# Designing a minibinder against a Paracoccaceae helix-turn-helix protein

This site asks a helical binder to cover a surface made largely of loops and short strands, where greasy side chains lie among charged groups and exposed backbone. The binder must bury the nonpolar patches without leaving their polar neighbours unpartnered. The target is a helix-turn-helix protein from Paracoccaceae, and the binder has 94 residues. All structures and binding changes here are predictions of a computational model, not observations.

Target sequence: MAGEGGEHWTKMIRQNMEYPAWRALSPYAQALYPWIKLEWKGPSNNNNGRIQMSVRQAAHLLGCSTKTGAKALIELQQKGWIVVTQVAVLGVKGKARAHSYELTEIALPKGLGDVSAAKGNPVPRNLFRDWRPGDDFPVAEVRTNNPCRKNGI

Starting binder: DVEELEKKEKEAVKKFEKAFKKIYKNAKDPATKRLITSFADQVKILVTLMEEQRSELTLEEQKENFDYLKKLMAALLKTAERMLKRRDEEEKKQ

Predicted complex (target, then binder):
């Protein structure tokens, strides 16, 4: 929960972390997830479905290579913790160079994710709850920064 | 042009929805039905976002979104079918 007097925090829910989908994540993916969750602006300013995280940001936050950061983002998709909602689109000025994500643990804002709820009140989709070994969810590949140059971050 | 792209998008989503209804009918347990429903919801969410941002994107960027939508729909159908087959195999071992 962000914005209450300067401390930025998020909660990690034990019951959700007890699913097989959490244990199937590498330590890097487990460490990355709270950083993505910290980008959620809370229920009153719900930006879920529009949360951006670049491969460079992930690698920086984890203290690792961009290859490892990209792999962590792919694992989170595979195990149903995040879903790509908009693919990175490169404009002339380099706009939208990161994918946008939904955290499936959090309800989407009204008008975006109403399809799975009674009209008007979205609920979290929690894809990770139904994941089993062998049931990886589809992924959108994540771009490393300028793959032709191989510079990473 | 944008109008032709929108027509192709609607046609592709309609094919996906028809194929997913067949898969949904074959799911026997509530957990599998819930998961399959969430795959259909994922496509609807993506389409909603694509429509919201359409006027802010070039045609080429809209085509990239459509390419992702097609890849996502194909992957979701394949995943749903694989899950169904594996769960049927598990029941036969009982």
């Amino acid at each position: 929960m962000a914005g209450e007097g300067g401390e930025h925090w998020t909660k990690m829910i034990r019951q959700n972390m007890e699913y097989p989908a959490w244990r199937a994540l590498s330590p890097y993916a487990q460490a990355l997830y709270p950083w993505i969750k910290l980008e959620w602006k809370g229920p009153s300013n719900n930006n879920n479905g529009r949360i951006q995280m670049s491969v460079r940001q992930a690698a920086h936050l984890l203290g690792c290579s961009t290859k490892t950061g990209a792999k962590a983002l792919i694992e989170l998709q595979q195990k149903g913790w995040i879903v790509v909602t908009q693919v990175a689109v490169l404009g002339v000025k380099g706009k939208a160079r990161a994918h946008s994500y939904e955290l499936t643990e959090i309800a989407l804002p009204k008008g975006l994710g109403d399809v799975s709820a009674a009209k008007g009140n979205p609920v979290p989709r929690n894809l990770f709850r139904d994941w089993r070994p062998g049931d990886d969810f589809p992924v959108a590949e994540v771009r490393t920064n300028n793959p032709c140059r191989k510079n990473g971050i | 042009d944008v109008e032709e792209l929108e027509k192709k998008e609607k046609e592709a989503v309609k094919k996906f929805e028809k194929a997913f209804k067949k898969i949904y009918k074959n799911a026997k347990d509530p957990a599998t039905k819930r998961l399959i429903t969430s795959f259909a919801d994922q496509v609807k969410i993506l389409v909603t976002l694509m429509e919201e941002q359409r006027s802010e994107l070039t045609l080429e960027e809209q085509k990239e979104n459509f390419d992702y939508l097609k890849k996502l729909m194909a992957a979701l159908l394949k995943t749903a079918e694989r899950m169904l087959k594996r769960r049927d195999e598990e029941e036969k071992k009982q």

The binder's helix 2 runs past target D130, F137, R125, L112 and T85 towards R50. Helix 3 returns past target V89, V87 and P138 to D135 and R132. Every replacement is in the binder, and each candidate is built on and compared with the current lead, initially the starting design.

## K44→R

K44→R, in helix 2, is predicted to leave binding about the same. Lysine and arginine both rest against target V115, which offers nothing to pair with either charged tip. The current lead stays.

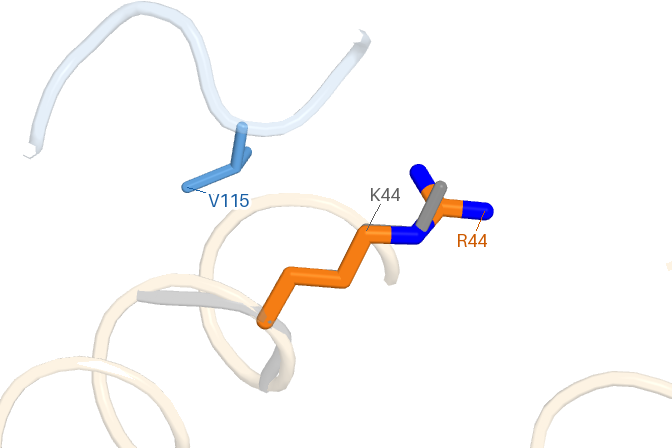
K44→R beside target V115, with the old side chain gray, the new one orange and target residues blue. Throughout, dashed lines are the polar contacts of just the one model drawn; the text counts only contacts that most of the models share.

## K44→R and R86→M

Combining K44→R with R86→M in helix 3 is predicted to weaken binding, and the pair is dropped. Binder R86 hydrogen-bonds to the backbone of target G134 and forms a salt bridge with D135; methionine merely lies against D135. Binder R82 picks up a bridge to that aspartate, apparently without making up the loss. Since K44→R alone is neutral, the missing R86 is the likely cause.

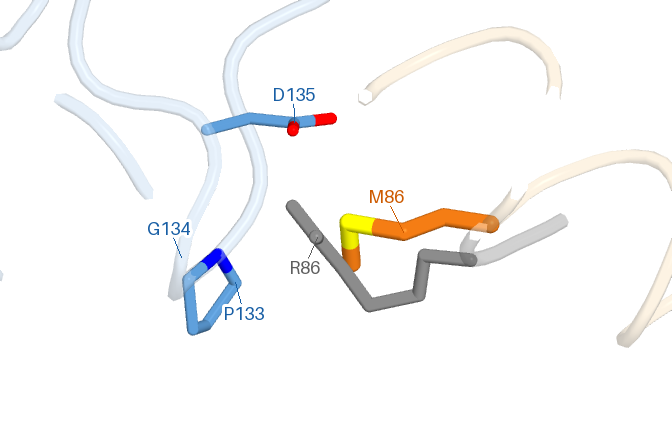
R86→M with target P133, G134 and D135.

## K44→Q

With K44→Q, predicted binding hardly moves. Glutamine keeps the contact with target V115, suggesting that this helix 2 position does not need a positive charge. The lysine is retained.

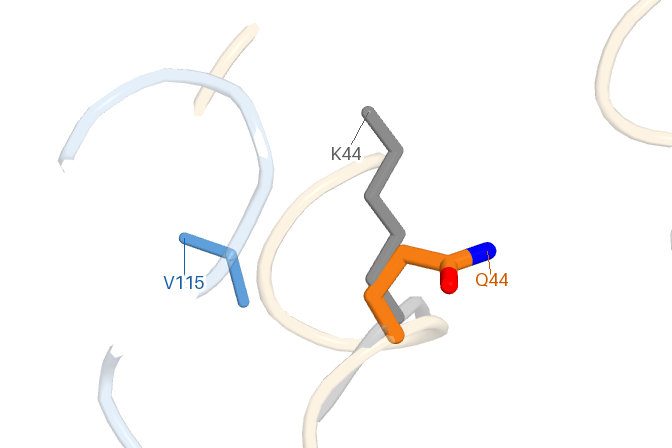
K44→Q next to target V115.

## L49→M and E64→D

L49→M in helix 2 and E64→D in helix 3 together make no clear difference to predicted binding. Methionine preserves leucine's contacts with target T85 and L112 and also reaches R50. E64 only grazes target V89 and L90, and the shorter aspartate grazes just V89. Neither is carried forward.

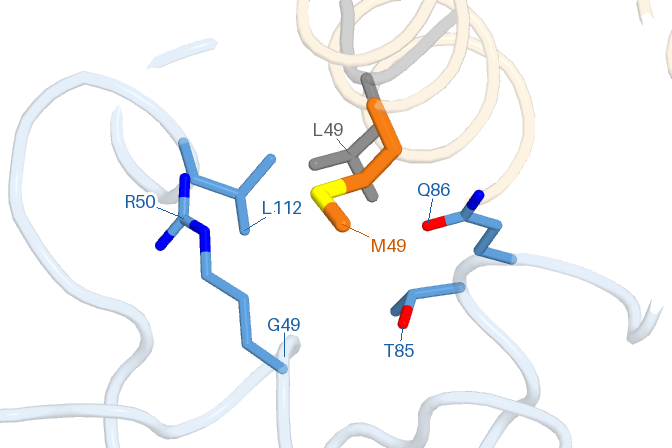
L49→M among target G49, R50, T85, Q86 and L112.

## Q42→S and E56→K

Predicted binding holds level with Q42→S and E56→K, both in helix 2. Serine trades glutamine's contact with target V83 for a hydrogen bond to R125, while binder Q53 loses its hold on target Q86. Position 56 has no lasting target contact with either charge. The gains and losses may cancel, and the current lead stands.

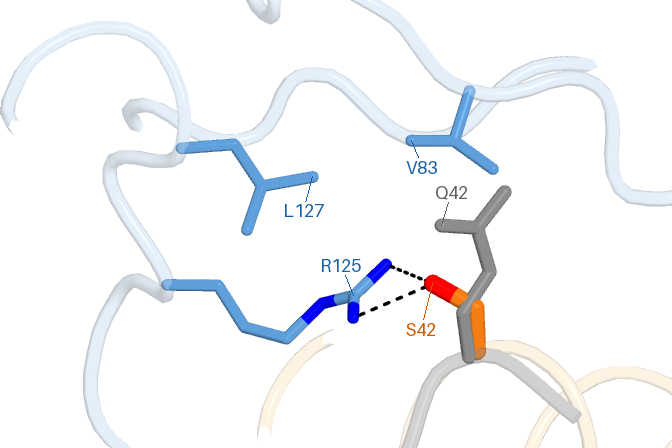
Q42→S with target V83, R125 and L127.

## L76→F

L76→F, in helix 3, is predicted to weaken binding and is discarded. Both side chains sit against target P138, so the ring finds no new partner. Helix 2 contacts shift: binder I45 leaves target L112 for V115, Q42 bonds to target R125, and L46 meets target T85. The extra bulk may disturb how the helices sit, though the contacts alone do not settle the cause.

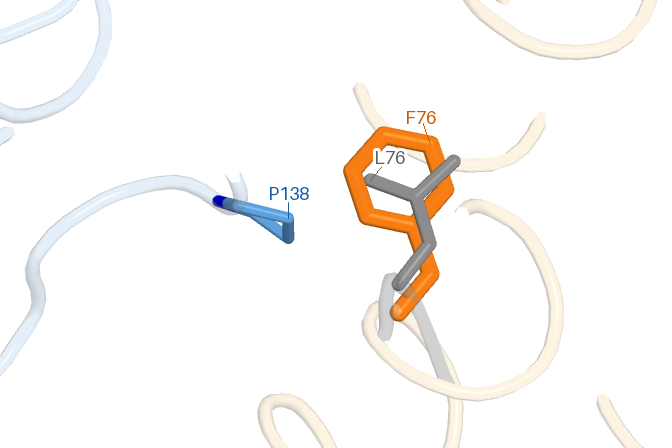
L76→F against target P138.

## R87→M

The model predicts little change in binding for R87→M in helix 3. The arginine bridges to target D135 but also lies against the like-charged R132. Methionine gives up both attraction and repulsion, while binder R82 gains a bridge to D135, which may explain the even result. R87 stays.

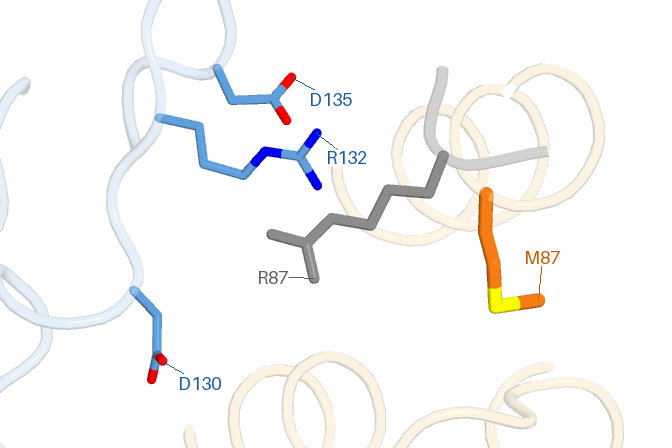
R87→M near target D130, R132 and D135.

## L46→M and N65→K

L46→M in helix 2 with N65→K in helix 3 is predicted to strengthen binding, and this candidate becomes the current lead. L46 only brushes target T85, whereas methionine settles against V84 and T85. N65 skims target V87 and V89; lysine lays its chain along V89 and hydrogen-bonds to the V87 backbone. Nearby, binder I45 exchanges target R125 for T85, and L49 reaches target R50.

Longer, flexible side chains appear to close gaps along this strand and loop. Because the replacements arrive together, neither can be credited alone.

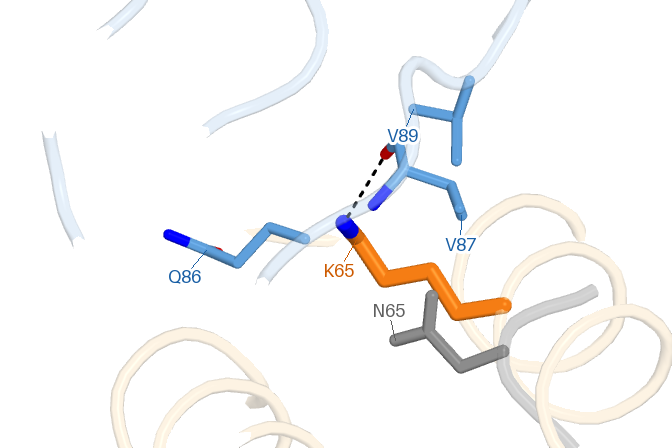
N65→K with target Q86, V87 and V89.

## F39→H and R87→V

Weaker binding is predicted for F39→H in helix 2 plus R87→V in helix 3, so neither is kept. Binder F39 lies against target F137, which the smaller, more polar histidine scarcely reaches. Valine loses the arginine's contacts with target R132, D135 and the D130 backbone, and binder R86 lets go of target G134.

The earlier tolerance of R87→M casts suspicion on the histidine. However, valine is a different side chain, poorly suited to helices and tested on a different lead, so either replacement could contribute.

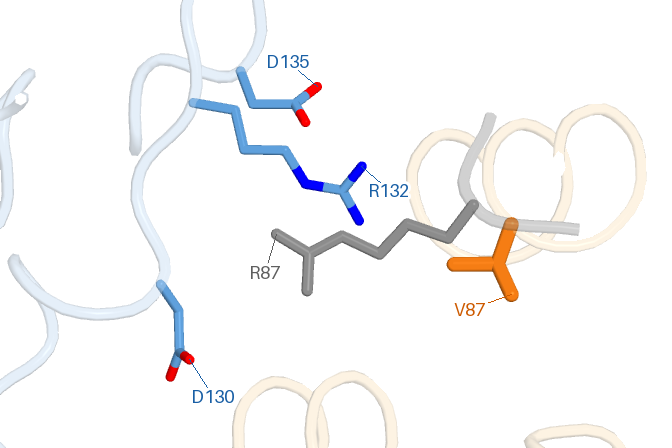
R87→V near target D130, R132 and D135.

## L35→I

On its own, L35→I in helix 2 is predicted to strengthen binding, and it joins M46 and K65 in the current lead. Leucine contacts target F137 in the preceding lead; isoleucine touches both F137 and D130. Binder A31 also meets D130, and Q42 gains a hydrogen bond to the backbone of target V84. In exchange, binder M46 loses V84, and R87 loses its bond to the D130 backbone.

The two side chains are isomers, so shape is the likely explanation: branching nearer the backbone may seat the helix more snugly.

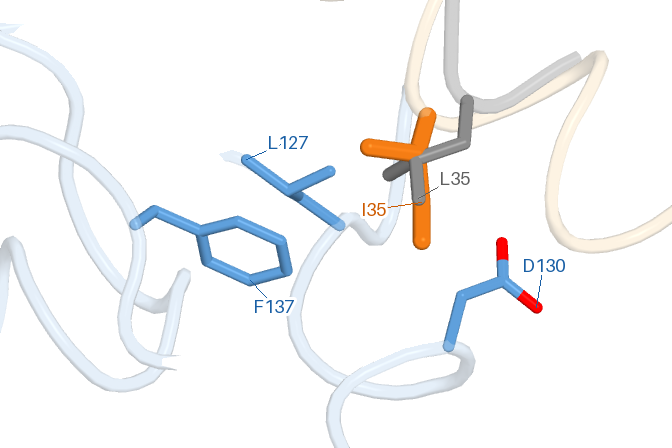
L35→I with target L127, D130 and F137.

## E90→D

E90→D, near the end of helix 3, has no appreciable effect on predicted binding. The shorter acid still forms the salt bridge with target R132, so either length seems to serve. The current lead keeps glutamate.

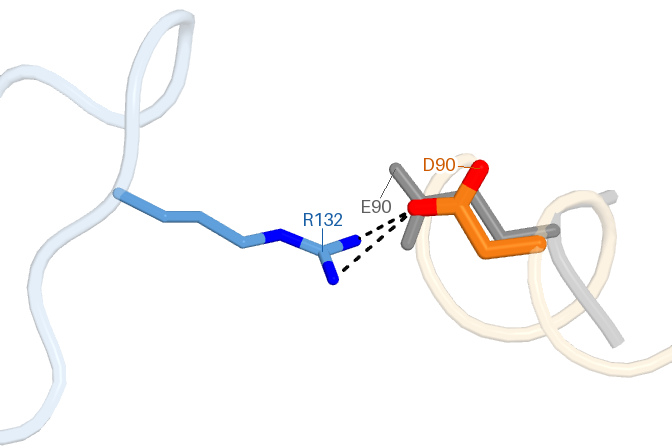
E90→D facing target R132.

## D41→V

Binding is predicted to stay much as it is after D41→V in helix 2. Aspartate makes only glancing contact with target V115, S116 and R125, while valine fits against G113 and R125. The closer contact brings no evident benefit and is not adopted.

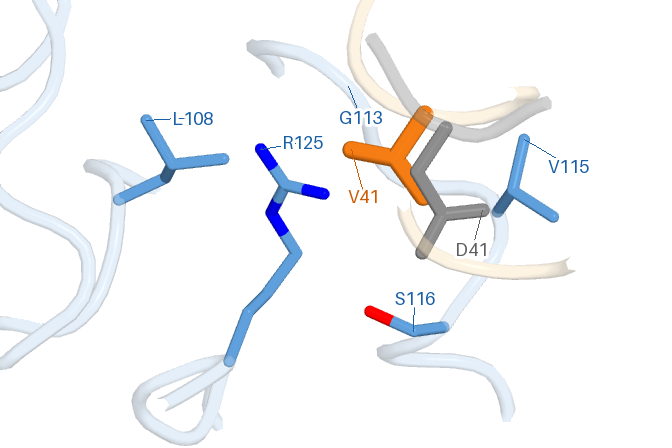
D41→V among target L108, G113, V115, S116 and R125.

## A31→S and E61→Q

A31→S in helix 2 and E61→Q in helix 3 leave predicted binding essentially unchanged. Serine turns alanine's simple contact with target D130 into a hydrogen bond. Glutamine keeps glutamate's contact with target V89 and adds a bond to the L90 backbone. Such bonds may do little more than replace bonds to water. The current lead stays.

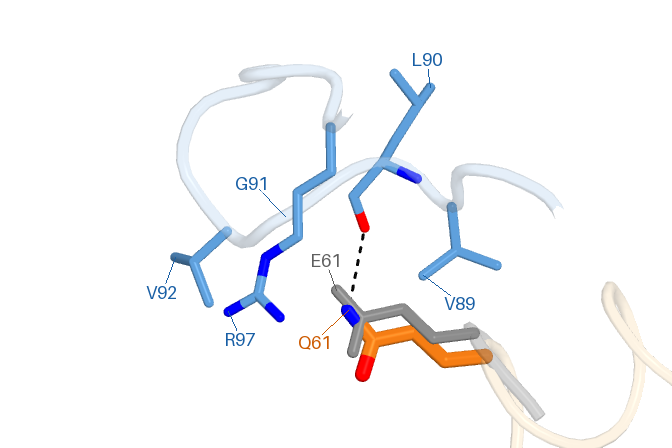
E61→Q beside target V89, L90, G91, V92 and R97.

## T48→L and E52→K

For T48→L and E52→K, both in helix 2, the prediction is similar binding, and neither is kept. Leucine touches target L112, as threonine does. Lysine replaces a salt bridge to target R50 with a nearby like charge, and binder L49 loses contact with R50. Either that bridge matters little, or the greasier leucine offsets its loss.

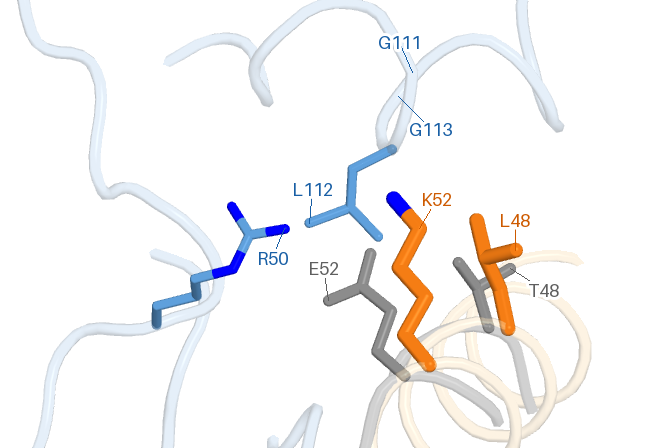
T48→L and E52→K with target R50, G111, L112 and G113.

## D41→Y and E52→Q

D41→Y with E52→Q, again in helix 2, is predicted neither to strengthen nor to weaken binding noticeably. Tyrosine lies against target V115 and R125, which aspartate only skims. Glutamine holds target R50 by a hydrogen bond in place of the salt bridge, another sign that the charge at 52 may be dispensable. The current lead is unchanged.

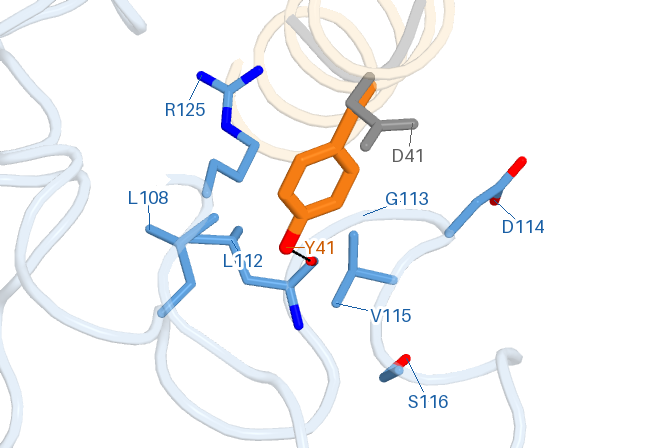
D41→Y near target L112, G113, V115, S116 and R125.

## F39→Y and K65→M

Together, F39→Y in helix 2 and K65→M in helix 3 are predicted to weaken binding, and both are set aside. Tyrosine preserves phenylalanine's contacts with target F137 and P138 but brings a hydroxyl into a nonpolar patch. Methionine still touches target V89 but cannot donate lysine's hydrogen bond to the V87 backbone. Binder A31 and A75 also lose target D130 and P138, respectively, while S38 gains target L127. The lost bond is a plausible cause, but the tyrosine cannot be ruled out.

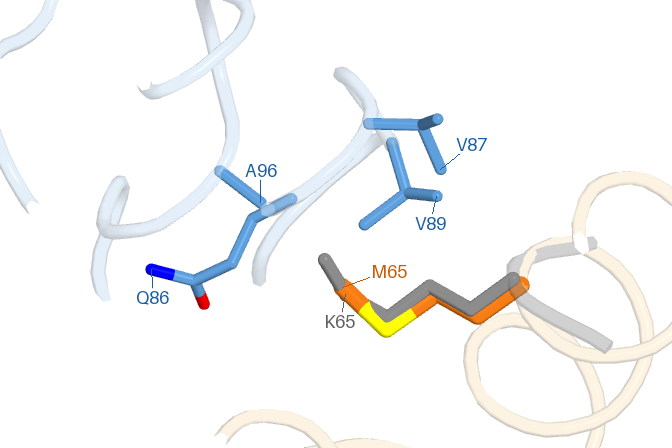
K65→M with target Q86, V87, V89 and A96.

## K44→R and E61→Q

Pairing K44→R in helix 2 with E61→Q in helix 3 gives about the same predicted binding. Arginine here loses lysine's contact with target V115, while glutamine keeps V89 and also reaches V92. Both positions again look tolerant, and neither replacement is carried forward.

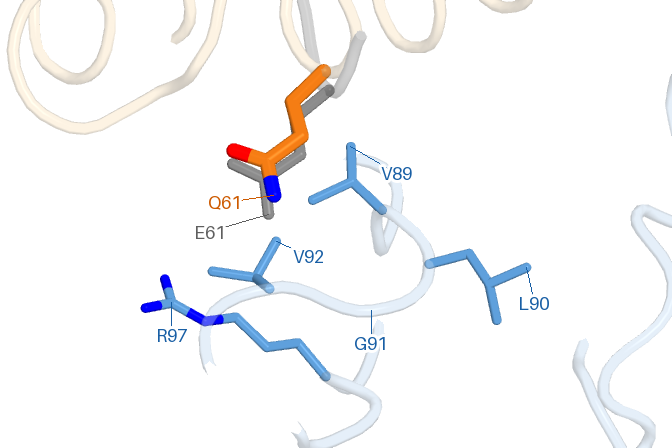
E61→Q with target V89, L90, G91, V92 and R97.

## The resulting design

The best design carries L35→I, L46→M and N65→K. It is predicted to bind far more strongly than the start, and its interface is modelled with confidence.

Final binder: DVEELEKKEKEAVKKFEKAFKKIYKNAKDPATKRIITSFADQVKIMVTLMEEQRSELTLEEQKEKFDYLKKLMAALLKTAERMLKRRDEEEKKQ

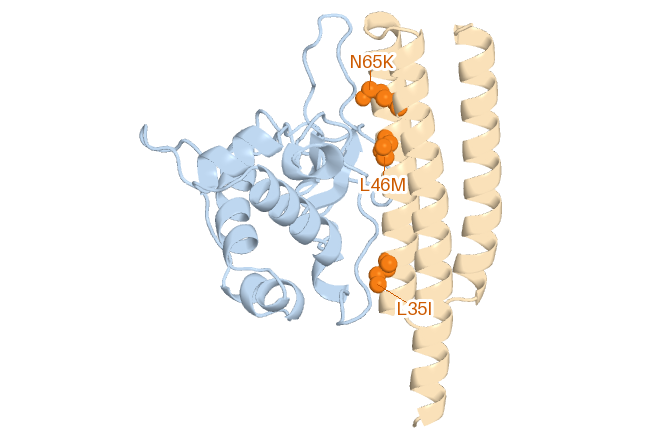
The whole final complex, with the target pale blue, the binder pale orange and side chains that differ from the start as orange spheres.

## What this target wants from a binder

The predictions favor a close nonpolar fit around target F137 and P138, with binder isoleucine at 35, phenylalanine at 39 and leucine at 76. They disfavor phenylalanine at 76. Polar rings at 39 also look risky, although both appear only alongside another replacement.

Along target T85 to V89, the favored pair is methionine at 46 and lysine at 65, supplying nonpolar reach and a hydrogen-bond donor for exposed backbone. Binder I45 and L49 cover the neighbouring T85 and L112 patch. At target G134 and D135, the predictions favor binder R86, which engages both backbone and carboxylate. Swapping in methionine at 65 or 86 removes those polar bonds and is best avoided.

Binder positions 41, 44, 52 and 61 accept varied side chains with little predicted effect, and either acid at 90 can pair with target R132. Extra contacts at these positions bring no clear gain, so the predictions favor attention to side-chain shape at the nonpolar patches and to the bonds at the V87 backbone and G134–D135.